Binder design against mevalonate kinase

The target is mevalonate kinase from Candidatus Roizmanbacteria.

Target sequence: MKKVKVSAPGKLMIMGEHAVVYGHPCLVTAVDKRLYVEMELSNQLKDEIITPQVKESRFVLETIAYFKQKFNIKNNVRIVTKGDFSHQVGLGSSSAVTVATFKAMSLLFNLNLSPKEIFEMSYRVTLLIQGVGSGFDIAAATFGNTLYFVRGGKETENLPVKELPLIVGYSGVKADTPFYIRKVAEDFKNRRGDMERVFADIHRLVVDAKRAFFDDDLREAGILMTKNHALLKELGVSTDKLDRMVSAAVKAGAYGAKLSGAGGGDCMIALVNRLNREKVIEAIDKVGGEIINVNVNVEGVKVEKTL

Starting minibinder sequence: ALILEPEENDDGSGTLSIELFDDDLNTLYEIEIERDSYAEVEAKAEEFLKVYRSTDDVDEQKRFAERLAA

Predicted structure:
Amino acid sequence: MKKVKVSAPGKLMIMGEHAVVYGHPCLVTAVDKRLYVEMELSNQLKDEIITPQVKESRFVLETIAYFKQKFNIKNNVRIVTKGDFSHQVGLGSSSAVTVATFKAMSLLFNLNLSPKEIFEMSYRVTLLIQGVGSGFDIAAATFGNTLYFVRGGKETENLPVKELPLIVGYSGVKADTPFYIRKVAEDFKNRRGDMERVFADIHRLVVDAKRAFFDDDLREAGILMTKNHALLKELGVSTDKLDRMVSAAVKAGAYGAKLSGAGGGDCMIALVNRLNREKVIEAIDKVGGEIINVNVNVEGVKVEKTL
Amino acid sequence: ALILEPEENDDGSGTLSIELFDDDLNTLYEIEIERDSYAEVEAKAEEFLKVYRSTDDVDEQKRFAERLAA
């Protein structure tokens, strides 16, 4: 009996939060916290979806249904998921499981879908469930590495970084992404020009950071990251805790630091060097941040084995 | 379709979500079961899966889930 196993990575937003929802570019990297999917044909009359420790079963259900309708599949499947996401700290379990499920279906039914096709269908399923989103997390889970990305995949460019020495600090609070997207829209509904100026400034920072990373100018990249944080504070999406973690990292010698994600919780990131890495870790810990050990710039969705 | 979602909570307790769907993805039934440990809800998930595979009678499946929750 054919059984497939695949995995897809989580994600970490480097720059461009919020502006990306409005069509501006972002920088995102894939992380080595992976979501694993095992899938096989089922002899049962219905699909069996088993998602221990992964609160994303609706994404799996909708992905299977979408795939079966699009490709006229009558078979039923059994899927079991397992993730490295023990903390559920905003690293993209929903995007990882959606992409992994599409890849598993493609392998199981011999469709050989391209990464671009997997991205497009995964993005559609995500919009179906969440109603909003740019697809940056789907892109990271699908293509991996570090990406320059524009909403919906209008642009998706692999950024050939040499080093991306990031420290990740968790704030202790899970963010509500749809809430913070709506909050920005509501807070600025009578000040649209101010919002558009902030997004334009973020856009320029992202373009400049793309160049800085390409040139391996980590000092400049860090400066741009810290400027991005200041603009996210202006949008009202930071917290006192995130600001303290960011400030502590910079004071300890990080090249730059910023919140990562929609704000209101989740993580911050700090760009460091070998000499200041431990000092930055200690400084984040001292203000109550939890260090999350991840590697970045990793492979996208991949086959683990086929039996 | 069947969804089984056993989860370990931060305090070591367990929660099991069981959901049943028709072919159009309409919810036919859902329940949450809480227990003192993850191992307990994992065992209940295995028990439910056996019943789910043994019958197509949704009412029988619902009654078994209610017994597991009791």

All structures and changes in binding described here are predicted, not measured.

Is predicted binding lower or higher after Glu5Asp? Lower. Glu5, on the binder's first strand, rests against target Lys55 and hydrogen bonds to its backbone. The mutant has no reliably modelled pose. Aspartate keeps the charge but holds it closer to the binder's backbone, which may suit this spot poorly.

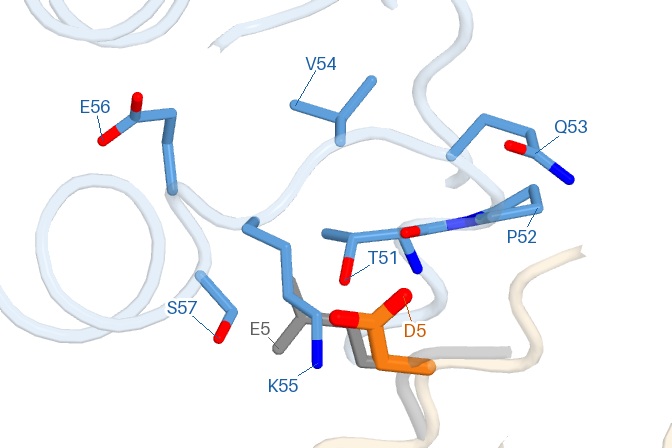
Glu5Asp near target Lys55 and Ser57, with the old side chain in gray, the new one in orange and target residues in blue. In every panel, a dashed line is a polar contact in that particular model; the text goes by what most predictions agree on, which may be fewer bonds.

Would Ile3Phe help or hurt the modelled interaction? Hurt, and badly. Binder Ile3, on the same strand, nestles against target Ile49, Ser57 and Leu61. With phenylalanine the binder cannot be placed with confidence, perhaps because a broad ring fits less well than a compact, branched side chain.

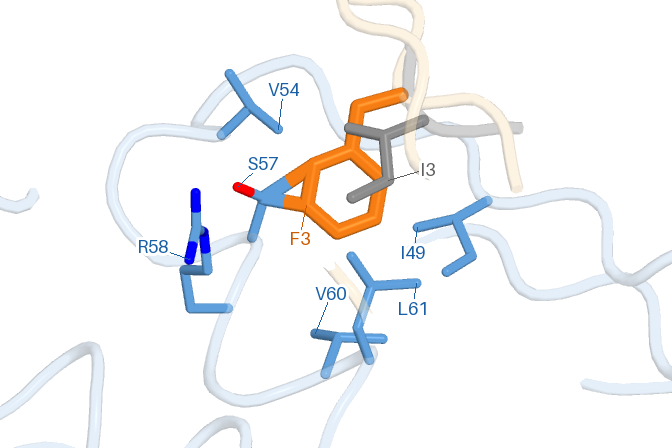
Ile3Phe among target Ile49, Ser57 and Leu61.

Would Leu25Ile be worth keeping? Yes, predicted binding improves, and this becomes the best design so far. Both side chains reach from a binder loop to Leu61 and Ala65, a nonpolar patch on a target helix. Binder Glu5 also gains a hydrogen bond to target Ser57, so the benefit may be indirect.

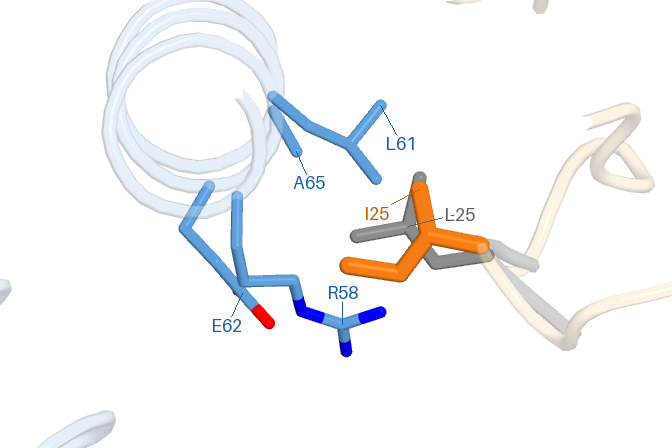
Leu25Ile beside target Leu61 and Ala65.

Would Ile3Met tighten or loosen the predicted grip? Loosen it greatly. Isoleucine's packing against target Ile49, Ser57 and Leu61 gives way to an uncertain pose. Methionine, like phenylalanine, is nonpolar but lacks a branch next to the backbone, which suggests that shape matters here.

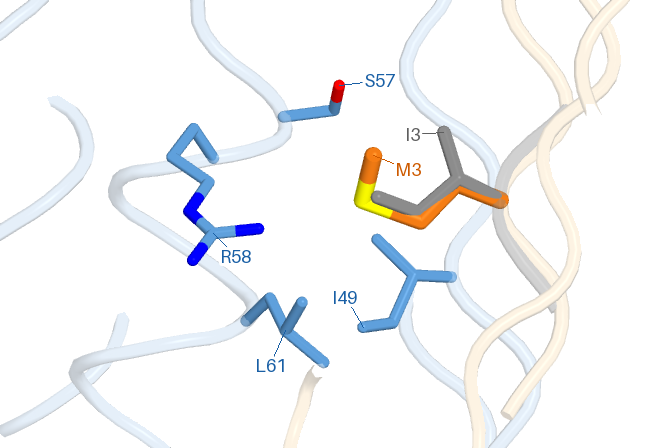
Ile3Met among target Ile49, Ser57 and Leu61.

True or false: Leu49Arg strengthens predicted binding. False; it gets much weaker. Leu49, on the binder's first helix, lies against target Glu48. Arginine might pair with that acid, but no dependable pose emerges. Repulsion from target Arg78 or lost nonpolar packing could be responsible.

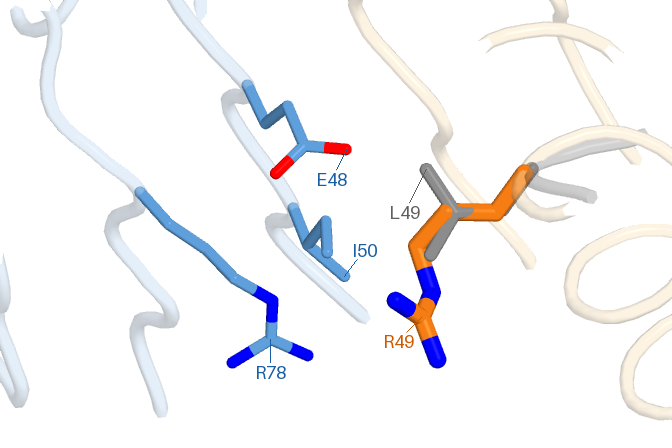
Leu49Arg near target Glu48, Ile50 and Arg78.

Is the binder expected to be worse after Phe21Val than the best design so far? No, it is predicted to bind better, and Val21 is carried forward alongside Ile25. This residue on the binder's second strand touches target Leu61 before and after, while binder Ile3 loses contact with target Ser57 and Leu61. The contacts do not explain the gain, though a smaller side chain may relieve crowding.

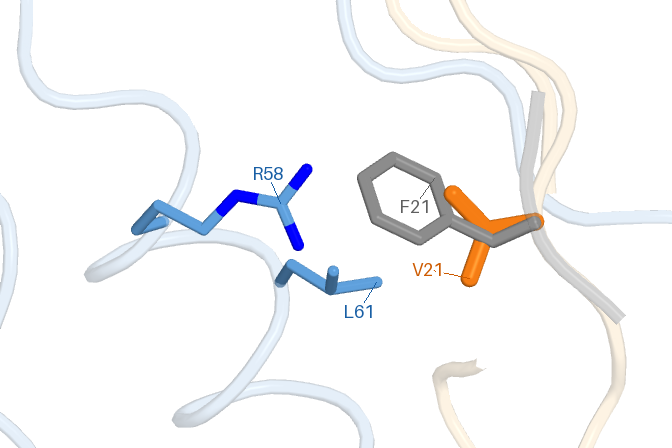
Phe21Val beside target Arg58 and Leu61.

Is computed binding lower or higher after Ile25Leu? Neither; it is essentially the same, and Ile25 stays. The restored leucine covers target Leu61 and Ala65 as isoleucine does, and its backbone adds a hydrogen bond to target Arg58. With Val21 present, isoleucine's earlier advantage is no longer evident.

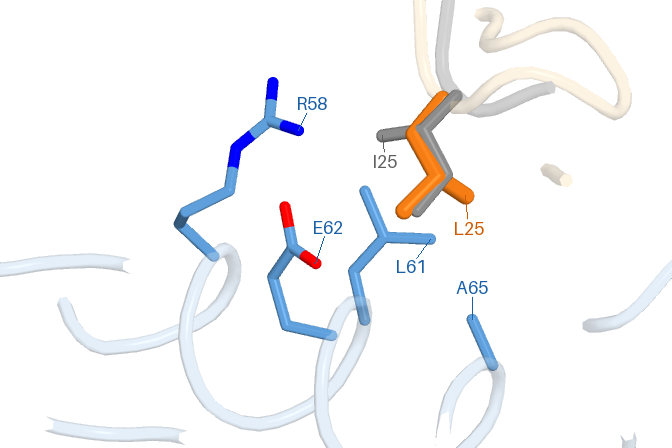
Ile25Leu beside target Arg58, Leu61 and Ala65.

Would Glu5Ser help or hurt the predicted interaction? Neither, really, so Glu5 remains. In the best design so far, glutamate touches target Lys55 and hydrogen bonds to the backbone of target Glu56. Serine bonds to target Thr51 instead, and binder Leu4 loses contact with target Ile50. Neither length nor charge seems essential here.

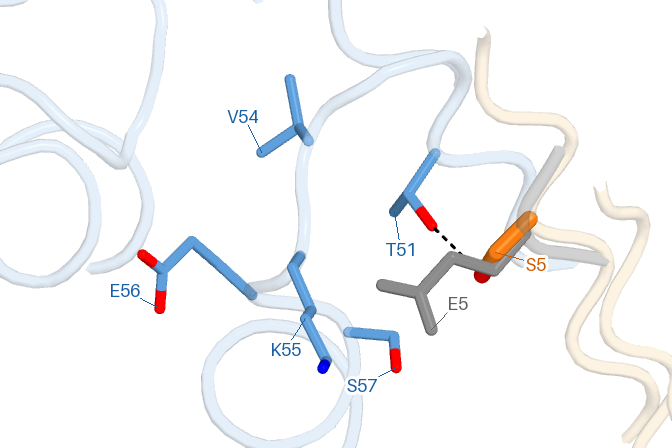
Glu5Ser near target Thr51, Lys55 and Glu56.

Would Val58Ala be worth adopting? Not especially; predicted binding barely changes. Neither valine nor alanine at this position on the binder's second helix makes lasting contact with the target, which probably explains the indifference.

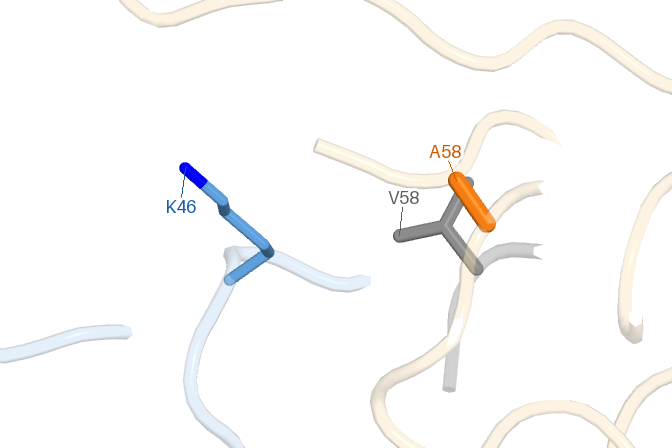
Val58Ala with target Lys46.

Would Tyr38Asn tighten or loosen the modelled grip? Loosen it. Tyr38, on the binder's first helix, only grazes target Pro52 and Gln53, and asparagine brushes Gln53 alone. Binder Ile3 regains contact with target Ser57. Such small shifts hardly explain the decline; the ring may also support the binder's own fold.

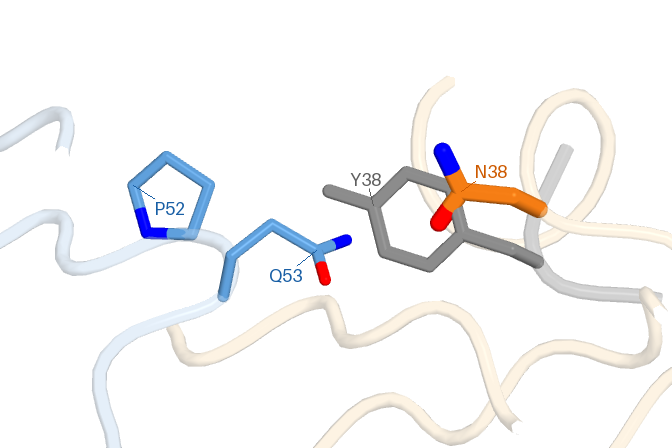
Tyr38Asn beside target Pro52 and Gln53.

True or false: Glu7Trp strengthens predicted binding. True, and by a wide margin, so Trp7 joins Val21 and Ile25 in the best design so far. Glu7, on the binder's first strand, touches target Lys55 and forms a salt bridge with it. Tryptophan gives up that bridge and lies against both Gln53 and Lys55 in the target loop. An aromatic face covering lysine's hydrocarbon stem may be worth more than an exposed charge pair.

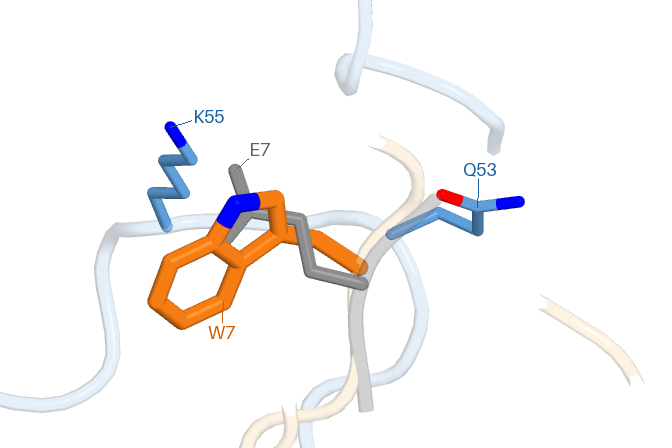
Glu7Trp beside target Gln53 and Lys55.

Is the binder expected to be worse after Arg53Ile? Yes, far worse. Arg53, on the binder's first helix, touches target Gln44 and forms a salt bridge with target Glu48, though it sits near the like charge of target Arg78. Isoleucine leaves the pose unresolved. Losing the bridge and arginine's reach probably outweighs any relief from repulsion.

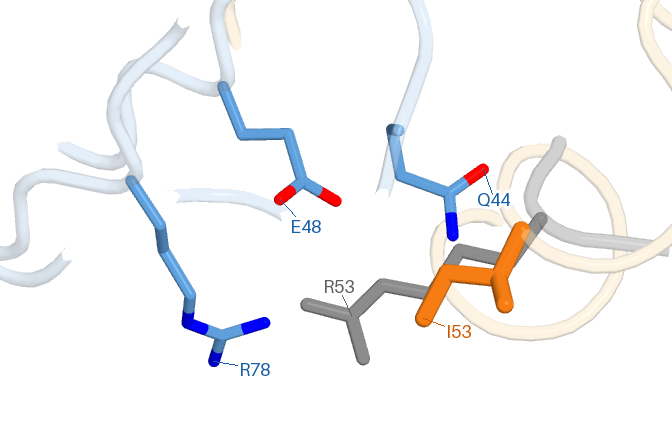
Arg53Ile near target Gln44, Glu48 and Arg78.

Is predicted binding lower or higher after Val21Ala? Neither, and Val21 stays. Alanine scarcely reaches target Leu61, which valine contacts, and binder Tyr52 loses touch with target Glu48. New hydrogen bonds, from binder Asp10 to target His87 and from the backbone of binder Ile25 to target Arg58, may compensate. Both small residues appear to suit position 21.

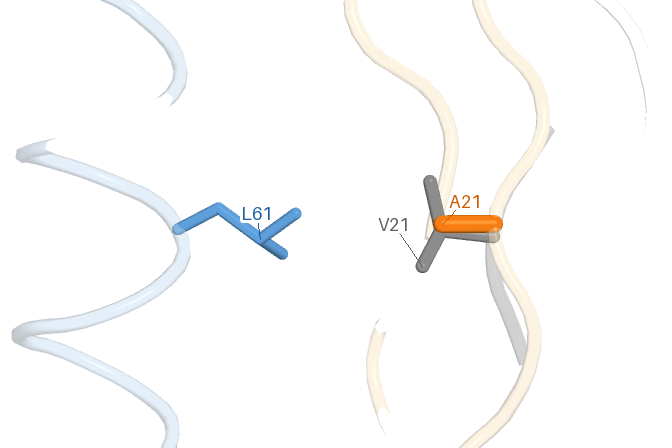
Val21Ala beside target Leu61.

Would Tyr38Val help or hurt the computed interaction? Hurt, severely. Binder Tyr38 now rests against target Gln53, which valine only skims. Elsewhere, binder Tyr52 loses contact with target Glu48, while binder Ile3 and Glu5 pick up target Ser57 and Thr51, respectively. Polar and nonpolar smaller replacements both fall short, suggesting that tyrosine's size or ring matters.

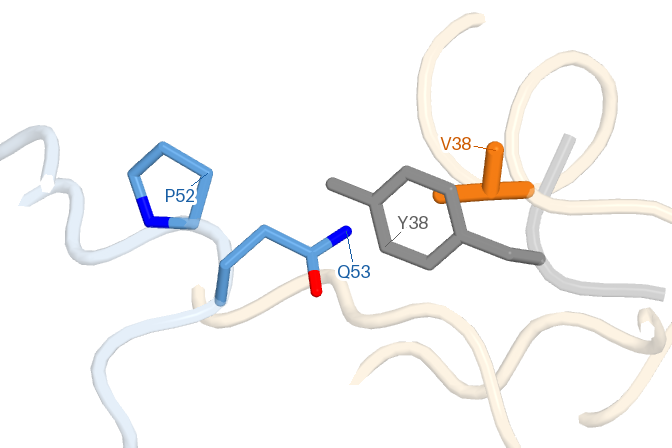
Tyr38Val beside target Pro52 and Gln53.

Would Glu5Asp be worth adopting in the present best design? No, predicted binding declines sharply. Binder Glu5 here touches target Lys55 and hydrogen bonds to both the backbone and side chain of target Ser57. Aspartate bonds to target Thr51 and Ser57 but loses the Lys55 contact and the backbone bond. Since serine was tolerated earlier, shortness alone is an unlikely cause; a charge held close to the strand may be the trouble.

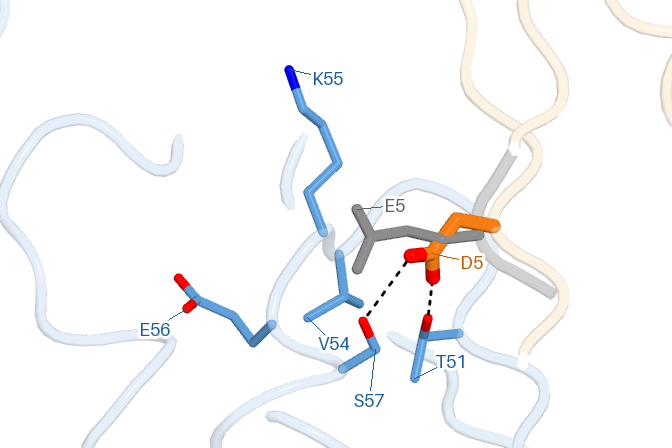
Glu5Asp near target Thr51, Lys55 and Ser57.

Would Trp7Tyr tighten or loosen the predicted grip? Neither, likely, and Trp7 is retained. Tyrosine keeps the contact with target Lys55 but drops the one with target Gln53. This suggests that an aromatic ring against the lysine supplies most of the benefit.

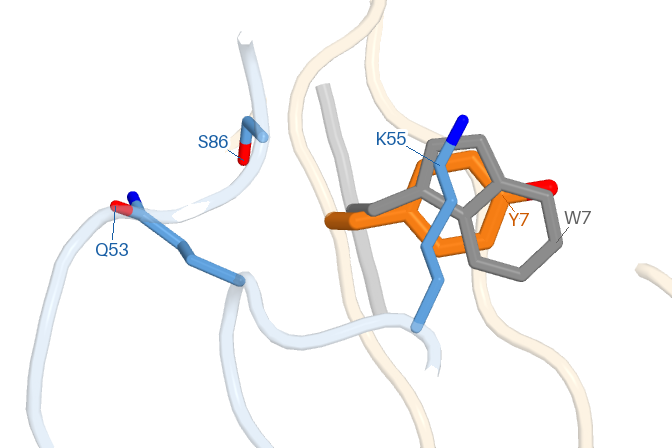
Trp7Tyr beside target Gln53 and Lys55.

The best design overall carries Glu7Trp + Phe21Val + Leu25Ile. It has a confidently modelled interface and is predicted to bind far better than the starting design.

Final sequence: ALILEPWENDDGSGTLSIELVDDDINTLYEIEIERDSYAEVEAKAEEFLKVYRSTDDVDEQKRFAERLAA

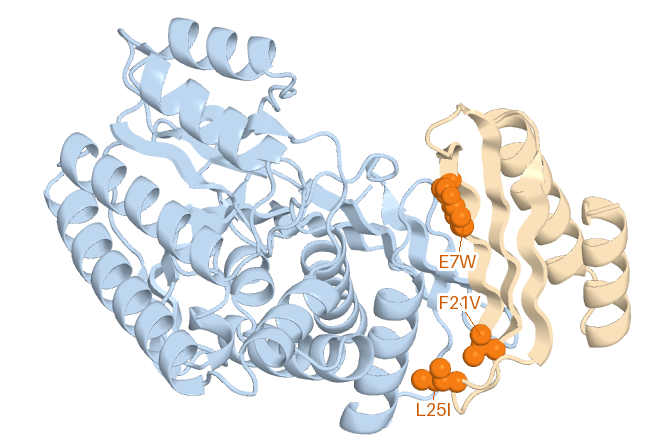
The whole final complex, with the target in pale blue, the binder in pale orange and side chains that differ from the start as orange spheres.

The predictions favor a binder whose first strand pairs with the target's backbone, through hydrogen bonds from binder Leu2, Leu4 and Pro6 to target Asp47, Ile49, Thr51 and Gln53. Along that strand, they favor isoleucine at position 3 against target Ile49 and Leu61, glutamate or serine at 5, and tryptophan or tyrosine at 7 against target Lys55. Facing Leu61 on the target helix, they favor valine or alanine at binder position 21 and isoleucine or leucine at 25. On the binder's first helix, they favor keeping Tyr38 by target Gln53, Leu49, and Arg53 paired with target Glu48.

The predictions argue against phenylalanine or methionine at binder position 3, aspartate at 5, a bulky ring at 21, smaller residues at 38, arginine at 49 and isoleucine at 53.